The target is a DUF3783 domain-containing protein from Pectinatus: MDKRKEEKILLYNFSDEEYLNQISGIFKALRIQVVILKPEDYCQKIGYLLKLPGFSVVERDEDKDFDFNHEVLVFYNIKNKRLDEVLKKLRNADIEIIYKAVVTPLNRFWSLERLCLSIQKEHGYILEQKSKNE

The starting binder is a nanobody (VHH): QLQLVESGGGLVQPGGSLRLSCAASGFIFSIFSFAWVRQPHGKGLEYIATIDNEDDPAYYSDSVKGRFTISRDNAKNTLYLQMNSLKPEDTAMYYCARLGISVLDGYDYKGQGTQVTVSS

Here is the predicted structure of the unmutated complex.
């Protein structure tokens, strides 16, 4: 099976349709499957959103809402050299998405909400460490 | 600086047991997830066990499920892999890996590895 056929990127919280189309176009030109997520997908497991076997839909709690307010990219099955190429294409197009995550054997069982909050926490730690080293 | 140092490998007979350790330093251990990854000679990397930084159940690959147990001790900054009922096909270099979910770091960090050889 061609490994590039299984490459996917999930896109979450893109409110600007032209920006979304631009970014999606870059990924599609690289032959990466683009999955546009809906706001209500916050409760779903990453594995379900990726359509991996063994994952079921989660019933949404209608009393709950998740307002993350940041664009998020989630990278699935993209090897290191391939990921560097994707990141270079984004930089060359002046696209700056702060929250970019990779799917792991563990976090595919997390909700999208948990993934977003975890990226944000990890990003904050990285920035704090950089400021201490400066 | 970030360091991951694996230990506990060696030569063992089929059916035997080993316990691998991974000593971590240079970062806040408790906020990260970790994995044990193995690489048989001349083959690719296989993620065999993962553990997150919360109370969720660990993940195991089908090849080791029921035989291996991953655990962590945040007070000692140490990751463990208990390997029971070892088979010749478990022969590999074993690495611990810090699993970052943000691409800001770029890639998973892994140590230099510890060799496990299962042979009669």
């Amino acid at each position: 099976m061609d490994k590039r056929k299984e490459e996917k990127i999930l896109l979450y919280n893109f409110s600007d349709e032209e920006y979304l189309n631009q970014i999606s176009g870059i990924f599609k030109a690289l032959r990466i499957q683009v999955v546009i997520l809906k706001p209500e997908d916050y409760c779903q497991k990453i594995g379900y959103l990726l359509k991996l076997p063994g994952f079921s839909v989660v019933e949404r709690d209608e009393d709950k809402d998740f307002d993350f307010n940041h664009e998020v990219l989630v990278f699935y099955n993209i090897k290191n050299k391939r990921l560097d190429e994707v990141l270079k294409k984004l930089r060359n197009a002046d696209i700056e998405i702060i929250y970019k995550a990779v799917v792991t054997p563990l976090n595919r069982f997390w909700s999208l909400e948990r993934l977003c909050l975890s990226i944000q926490k990890e990003h904050g730690y990285i920035l704090e460490q950089k400021s201490k080293n400066e | 600086q970030l360091q991951l140092v694996e230990s506990g490998g060696g030569l063992v007979q089929p059916g035997g047991s080993l316990r691998l350790s991974c000593a971590a330093s240079g970062f806040i251990f408790s906020i990260f997830s970790f994995a044990w990854v193995r690489q048989p000679h001349g083959k690719g990397l296989e993620y065999i066990a993962t553990i997150d930084n919360e109370d969720d159940p660990a993940y195991y690959s089908d090849s080791v499920k029921g035989r291996f147990t991953i655990s962590r001790d945040n007070a000692k900054n140490t990751l463990y892999l208990q390997m029971n009922s070892l088979k010749p096909e478990d022969t590999a270099m074993y690495y611990c890996a810090r699993l970052g979910i943000s691409v800001l770091d770029g890639y998973d960090y892994k140590g230099q590895g510890t060799q496990v050889t299962v042979s009669s």

The site combines a strand of the target, Y99 to V102, with a helix whose residues include R114, I119, E122, H123 and Y125. The target's F75, L83, L87, L106 and W110 add further nonpolar surface. Residues are numbered sequentially along each chain, not by an antibody scheme.

Every structure and outcome described here is predicted by computation, not measured. Each variant is made from, and compared with, the best design so far, called the reference.

## Variant 1: G100T, I101L, L104D

The edits G100T, I101L and L104D fall in the binder's CDR3 loop. The starting design cannot be placed reliably on the target, so the old residues have no contacts to describe.

The variant is favored by the calculation and becomes the reference. Binder T100 rests against target E122, and binder D104 forms a salt bridge with target K100. Binder L101 nestles among the target's W110, L115, S118 and I119, while its backbone hydrogen-bonds to target E122 and to the backbone of target V102. A sheltered leucine and a complementary charge plausibly anchor the loop, though the credit cannot be divided among the edits.

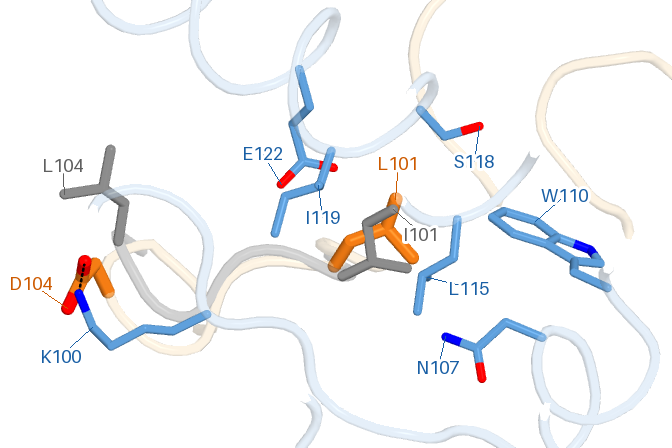
Binder edits I101L and L104D, with old side chains in gray, new ones in orange, and target residues including K100, W110 and I119 in blue. Only one of the repeated predictions is pictured each time, with dashes for its possible hydrogen bonds; the text goes by what most predictions agree on, which may be fewer bonds.

## Variant 2: V103I

V103I adds a carbon to a CDR3 valine that touches the target's L83, L87, K100 and V102 and pairs with the backbone of K100.

The edit comes out behind in the prediction. Isoleucine keeps the backbone bond but trades target L87 for F75, and binder D105 gains a hydrogen bond to target H123. The pocket may fit valine more closely, but the contacts show no clear defect.

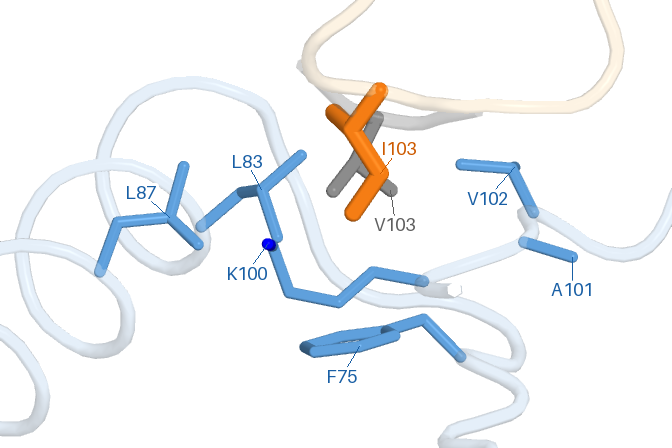
Binder edit V103I among target F75, L83, L87, K100 and V102.

## Variant 3: G26Y, I28N, D104E

In CDR1, G26Y replaces a glycine that grazes target Q129, and I28N replaces an isoleucine that lies against target Y125 and hydrogen-bonds to it through the backbone. D104E lengthens the acid paired with target K100.

By the model, this variant is less likely to bind. It has no dependable placement on the target. Lost glycine flexibility or an altered salt bridge could be responsible, but neither is tested alone.

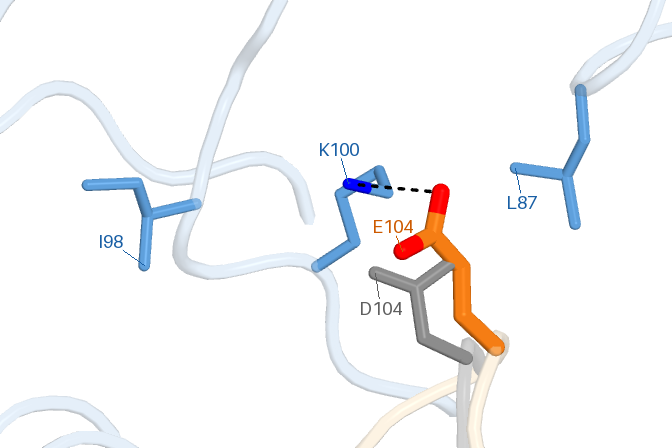
Binder edit D104E with target L87, I98 and K100.

## Variant 4: D52F, P57M

D52F and P57M make CDR2 more hydrophobic. Binder D52 touches the target's L106 and W110 and forms a salt bridge with its R114, while binder P57 only brushes L106.

The calculation disfavors the pair, and the binding geometry becomes uncertain. Phenylalanine cannot supply the charge that complements target R114, a likely cost, although removing proline may also loosen the loop.

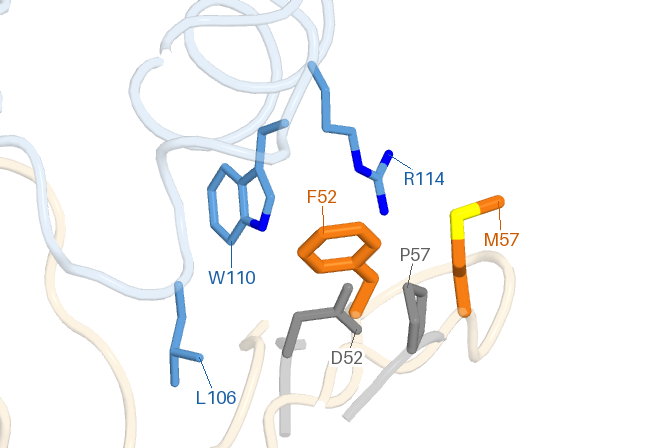
Binder edits D52F and P57M with target L106, W110 and R114.

## Variant 5: L101V

L101V shortens the CDR3 leucine that sits among the target's W110, L115, S118 and I119 and makes backbone hydrogen bonds to its V102 and E122.

The variant is inferior by the score, and the model no longer settles on a pose. Valine branches closer to the backbone and has less reach, so it probably fills this nonpolar hollow less well.

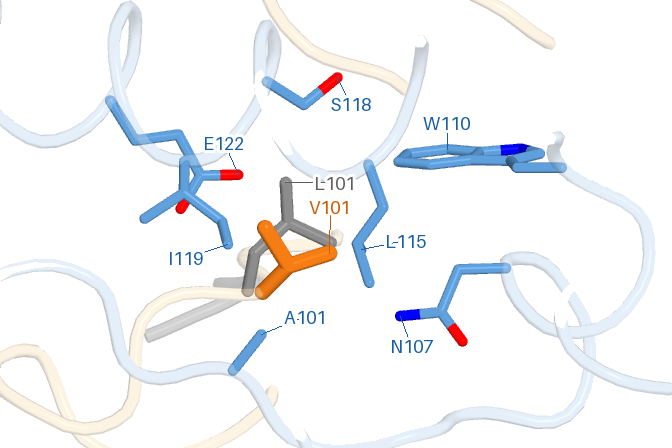
Binder edit L101V facing target W110, L115, S118 and I119.

## Variant 6: D56R, L101F

D56R reverses the charge of a CDR2 residue in marginal contact with target R114. L101F puts an aromatic ring where the leucine meets target W110, L115, S118 and I119.

This combination falls far behind in the prediction and yields no trustworthy contacts. The ring may be too bulky for the hollow, and the new arginine may repel target R114. Either or both could explain the result.

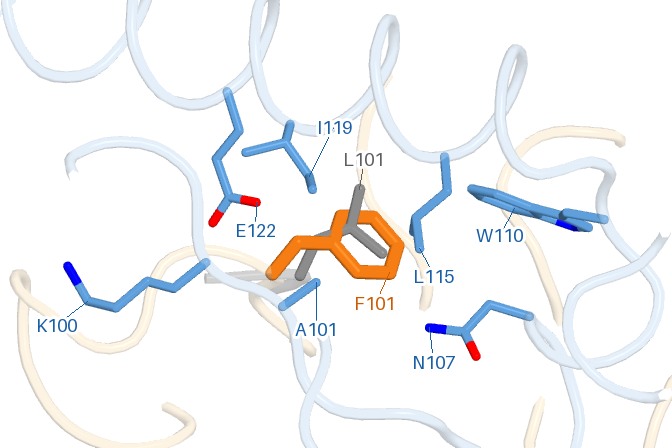
Binder edit L101F with target N107, W110, L115 and I119.

## Variant 7: I28L, T100N, V103D

I28L reshapes the binder side chain lying on target Y125, and T100N replaces the threonine against target E122. V103D puts an acid where valine meets the target's L83, L87, K100 and V102.

The variant is strongly disfavored by the calculation, and its position on the target is unresolved. V103D is the chief suspect, since burying a carboxylate among nonpolar groups strips it of water without compensation. The other edits may also contribute.

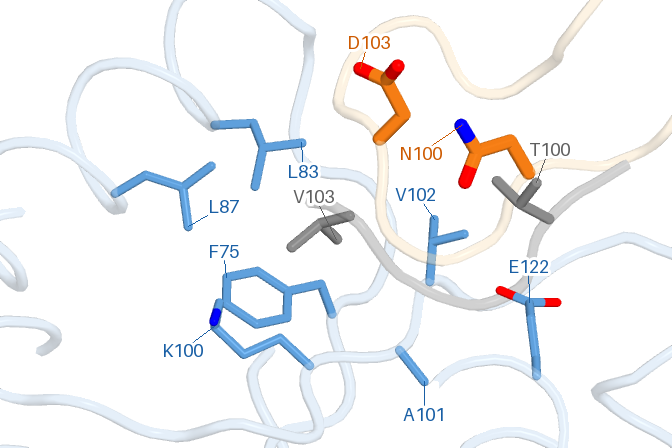
Binder edits V103D and T100N, laid onto the reference pose, with target L83, L87, K100, V102 and E122.

## Variant 8: G26T, S33Y, D52A

G26T alters the glycine at the fringe of target Q129, and S33Y enlarges a CDR1 serine with no consistent partner. D52A removes the acid that contacts the target's L106, W110 and R114.

The model rates this variant less likely to bind and cannot place it with confidence. As with D52F, the charge facing target R114 is gone. That suggests the salt bridge matters, although both replacements come with other edits.

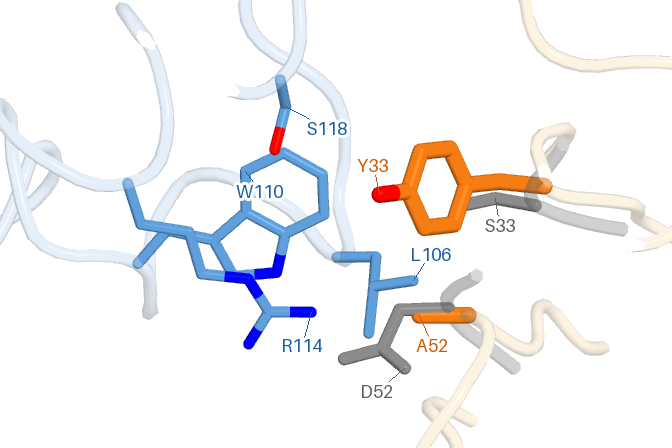
Binder edits D52A and S33Y with target L106, W110, R114 and S118.

## Variant 9: I28S

I28S puts a small polar residue in place of the CDR1 isoleucine that touches and hydrogen-bonds to target Y125.

The prediction comes out about level, and the reference is unchanged. Serine keeps both interactions with Y125, though binder E54 loses a salt bridge to target R114. The hydrogen bond uses the binder's backbone, which may explain why a large side chain is dispensable here.

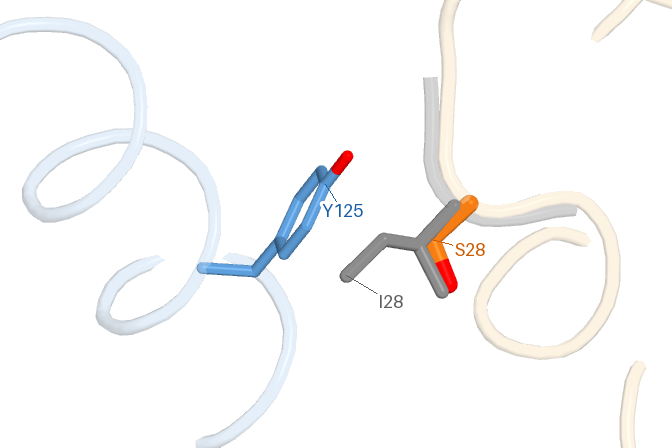
Binder edit I28S beside target Y125.

## Variant 10: F32D

F32D exchanges a CDR1 aromatic ring for a short acid. The ring lies against the target's E122 and Y125.

By the score, the variant is markedly inferior, and no reliable pose remains. This lone edit probably costs twice, removing a broad surface that suits the target's tyrosine and bringing a negative charge near its glutamate.

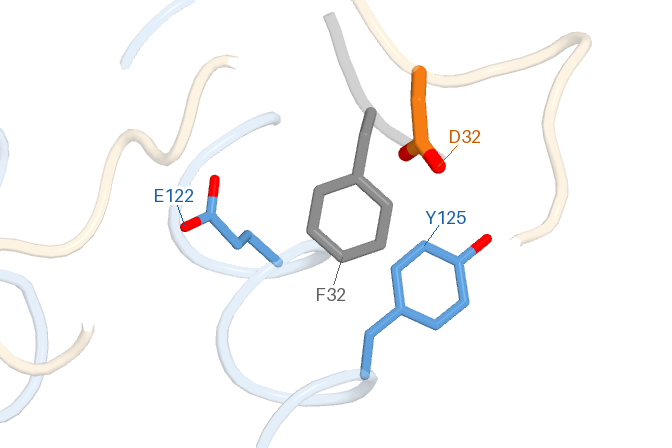
Binder edit F32D with target E122 and Y125.

## Variant 11: F27Y, D104W

F27Y adds a hydroxyl to a CDR1 ring in light contact with target Y125. D104W substitutes a large neutral indole for the acid paired with target K100.

Binding is much less likely, by the model, and the arrangement of the complex is undetermined. Losing the salt bridge while adding bulk seems the greater disturbance, but an effect of F27Y cannot be excluded.

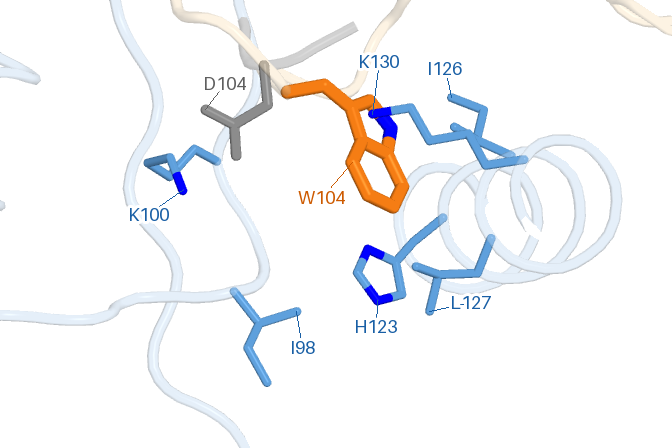
Binder edit D104W with target I98, K100, H123 and I126.

## Variant 12: S102N

S102N gives an amide to a CDR3 position where serine touches target I119 and makes a backbone hydrogen bond to target E122.

The edit comes out ahead in the prediction and is carried forward. Binder N102 stays against target I119 and hydrogen-bonds to the backbone of target I98. Binder F32 now reaches target I126, and binder D105 touches and hydrogen-bonds to target H123. In exchange, binder L101 loses its backbone bond to target V102, and binder V103 leaves target L83. The longer amide appears to reach a polar partner that serine cannot, with the loop adjusting around it.

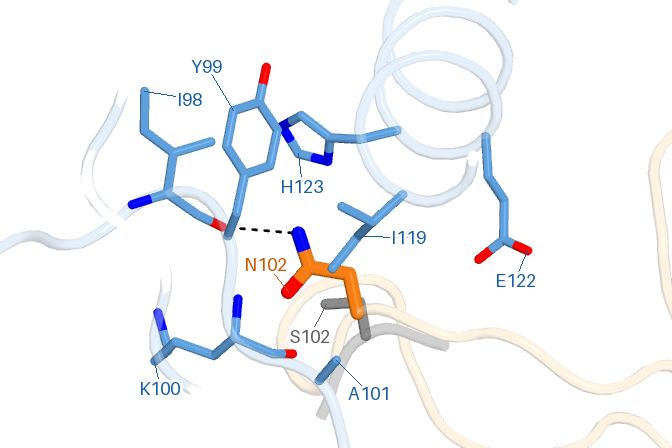
Binder edit S102N with target I98, I119, E122 and H123.

## Variant 13: L101V, D105F

L101V shortens the leucine that now contacts the target's W110, S118, I119 and E122. D105F replaces a CDR3 acid that hydrogen-bonds to target H123 and touches target I126, but also lies near the like charge of E122.

The calculation strongly disfavors the variant. Binder V101 still occupies the hollow and regains the backbone bond to target V102, while binder F105 meets target E122 and I126 without bonding to H123. The pose shifts: binder Y47 and N102 gain contacts, but binder F27, I28 and F32 each lose an interaction with target Y125. The weakened hold of CDR1 may outweigh the gains, and L101V is already unfavorable alone in variant 5.

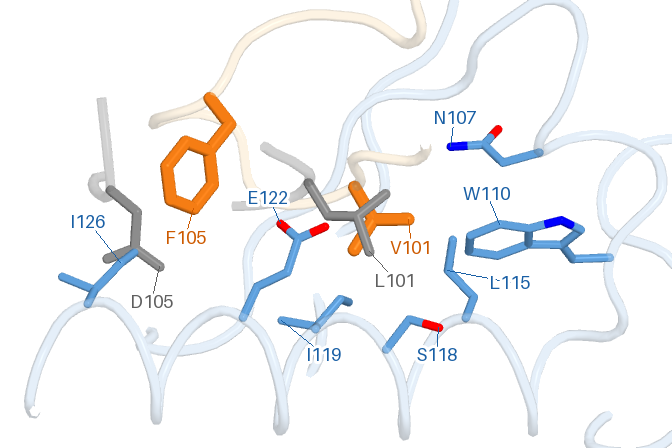
Binder edits L101V and D105F with target W110, I119, E122 and I126.

## Variant 14: I28L, I31L

I28L and I31L move the branch point of two CDR1 side chains outward. Both isoleucines rest on target Y125, and binder I28 also bonds to it through the backbone.

The variant is superior by the score, and both edits enter the reference. Binder L28 preserves the old interactions, while binder L31 spreads across the target's K121, E122 and Y125. This wider coverage of the helix points to position 31, although its edit is not isolated.

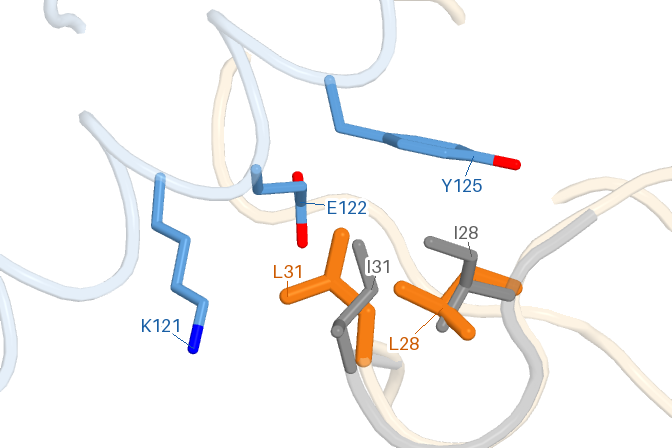
Binder edits I31L and I28L with target K121, E122 and Y125.

## Variant 15: V103I, D105Y, Y107L

In CDR3, V103I enlarges the valine now touching target F75, L87 and K100. D105Y replaces the acid beside target E122, H123 and I126, and Y107L changes a residue with no lasting target contact.

This set comes out behind in the prediction. Binder I103 adds contacts with target L83 and V102, binder Y105 keeps a hydrogen bond to target H123, and binder L107 remains unengaged. The binder's L101 and N102 gain backbone hydrogen bonds, while its F32 and L101 no longer pack against target E122. These mixed changes do not explain the result, though it agrees with that of V103I alone.

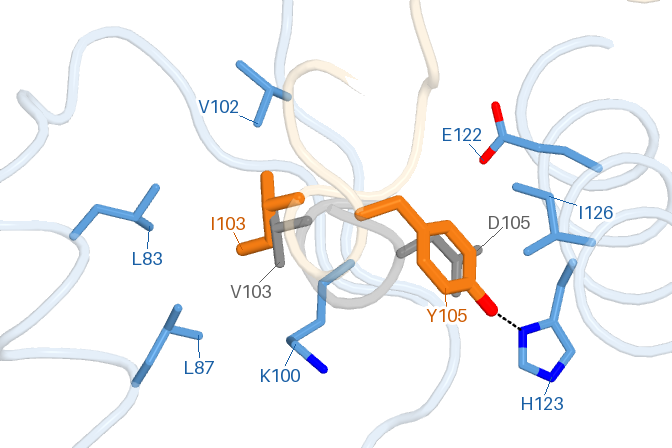
Binder edits V103I and D105Y with target L83, L87, K100, H123 and I126.

## Variant 16: S33N

S33N lengthens a CDR1 serine that, in the current reference, just skims target W110.

The calculation shows no clear preference, so the edit is not kept. Asparagine makes fuller contact with target W110, while binder Y59 loses contact with target L106. The two changes may offset each other.

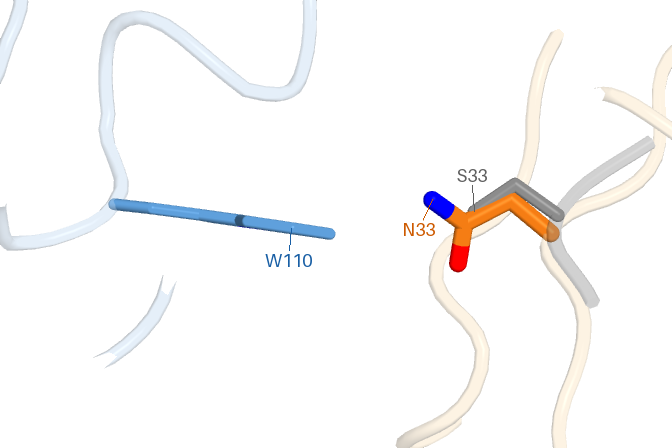
Binder edit S33N beside target W110.

## The resulting design

The best design is variant 14, which carries I28L, I31L, G100T, I101L, S102N and L104D. It is far ahead of the starting design in the prediction, and its interface is modelled with moderate confidence.

Its sequence is: QLQLVESGGGLVQPGGSLRLSCAASGFLFSLFSFAWVRQPHGKGLEYIATIDNEDDPAYYSDSVKGRFTISRDNAKNTLYLQMNSLKPEDTAMYYCARLTLNVDDGYDYKGQGTQVTVSS

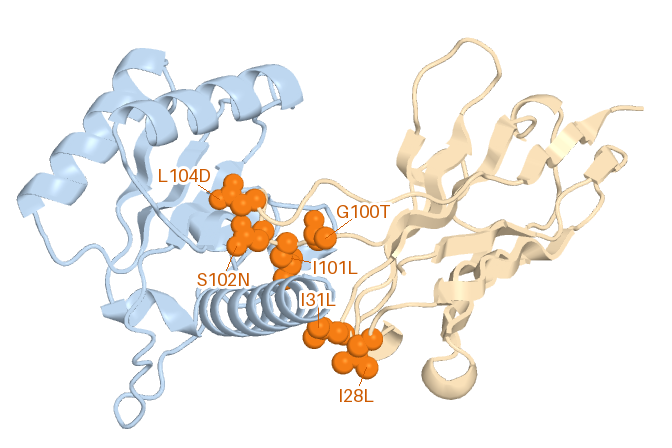
The whole final complex, with the target in pale blue, the binder in pale orange, and side chains that differ from the start as orange spheres.

## What the target asks of a binder

The predictions favor a CDR3 whose hydrophobic side chains are closely matched in size to the site. Binder position 101 prefers leucine against target W110 and I119, and position 103 prefers valine against target F75 and L87, with its backbone paired to the target strand. Polar residues complete the loop: asparagine at 102 for the backbone of target I98, aspartate at 104 for target K100, and aspartate at 105 for target H123. The case for these two aspartates rests on combined edits.

In CDR1, the model favors nonpolar cover for the target helix around E122 and Y125, supplied by binder F32 and L31 with help from F27. Binder position 28 tolerates serine, and 33 tolerates asparagine. In CDR2, the binder's acids D52, E54 and D56 surround target R114, while its T50 and Y59 lie against target L106.

The calculations argue most directly against an acid at binder position 32, valine at 101 and isoleucine at 103. Less directly, they argue against a ring at 101 or 105, a charge at 103, and removal of the acids facing target K100 and R114. Extra contacts alone do not ensure better predicted binding, and even one carbon added or removed at the center of this interface can count against a design.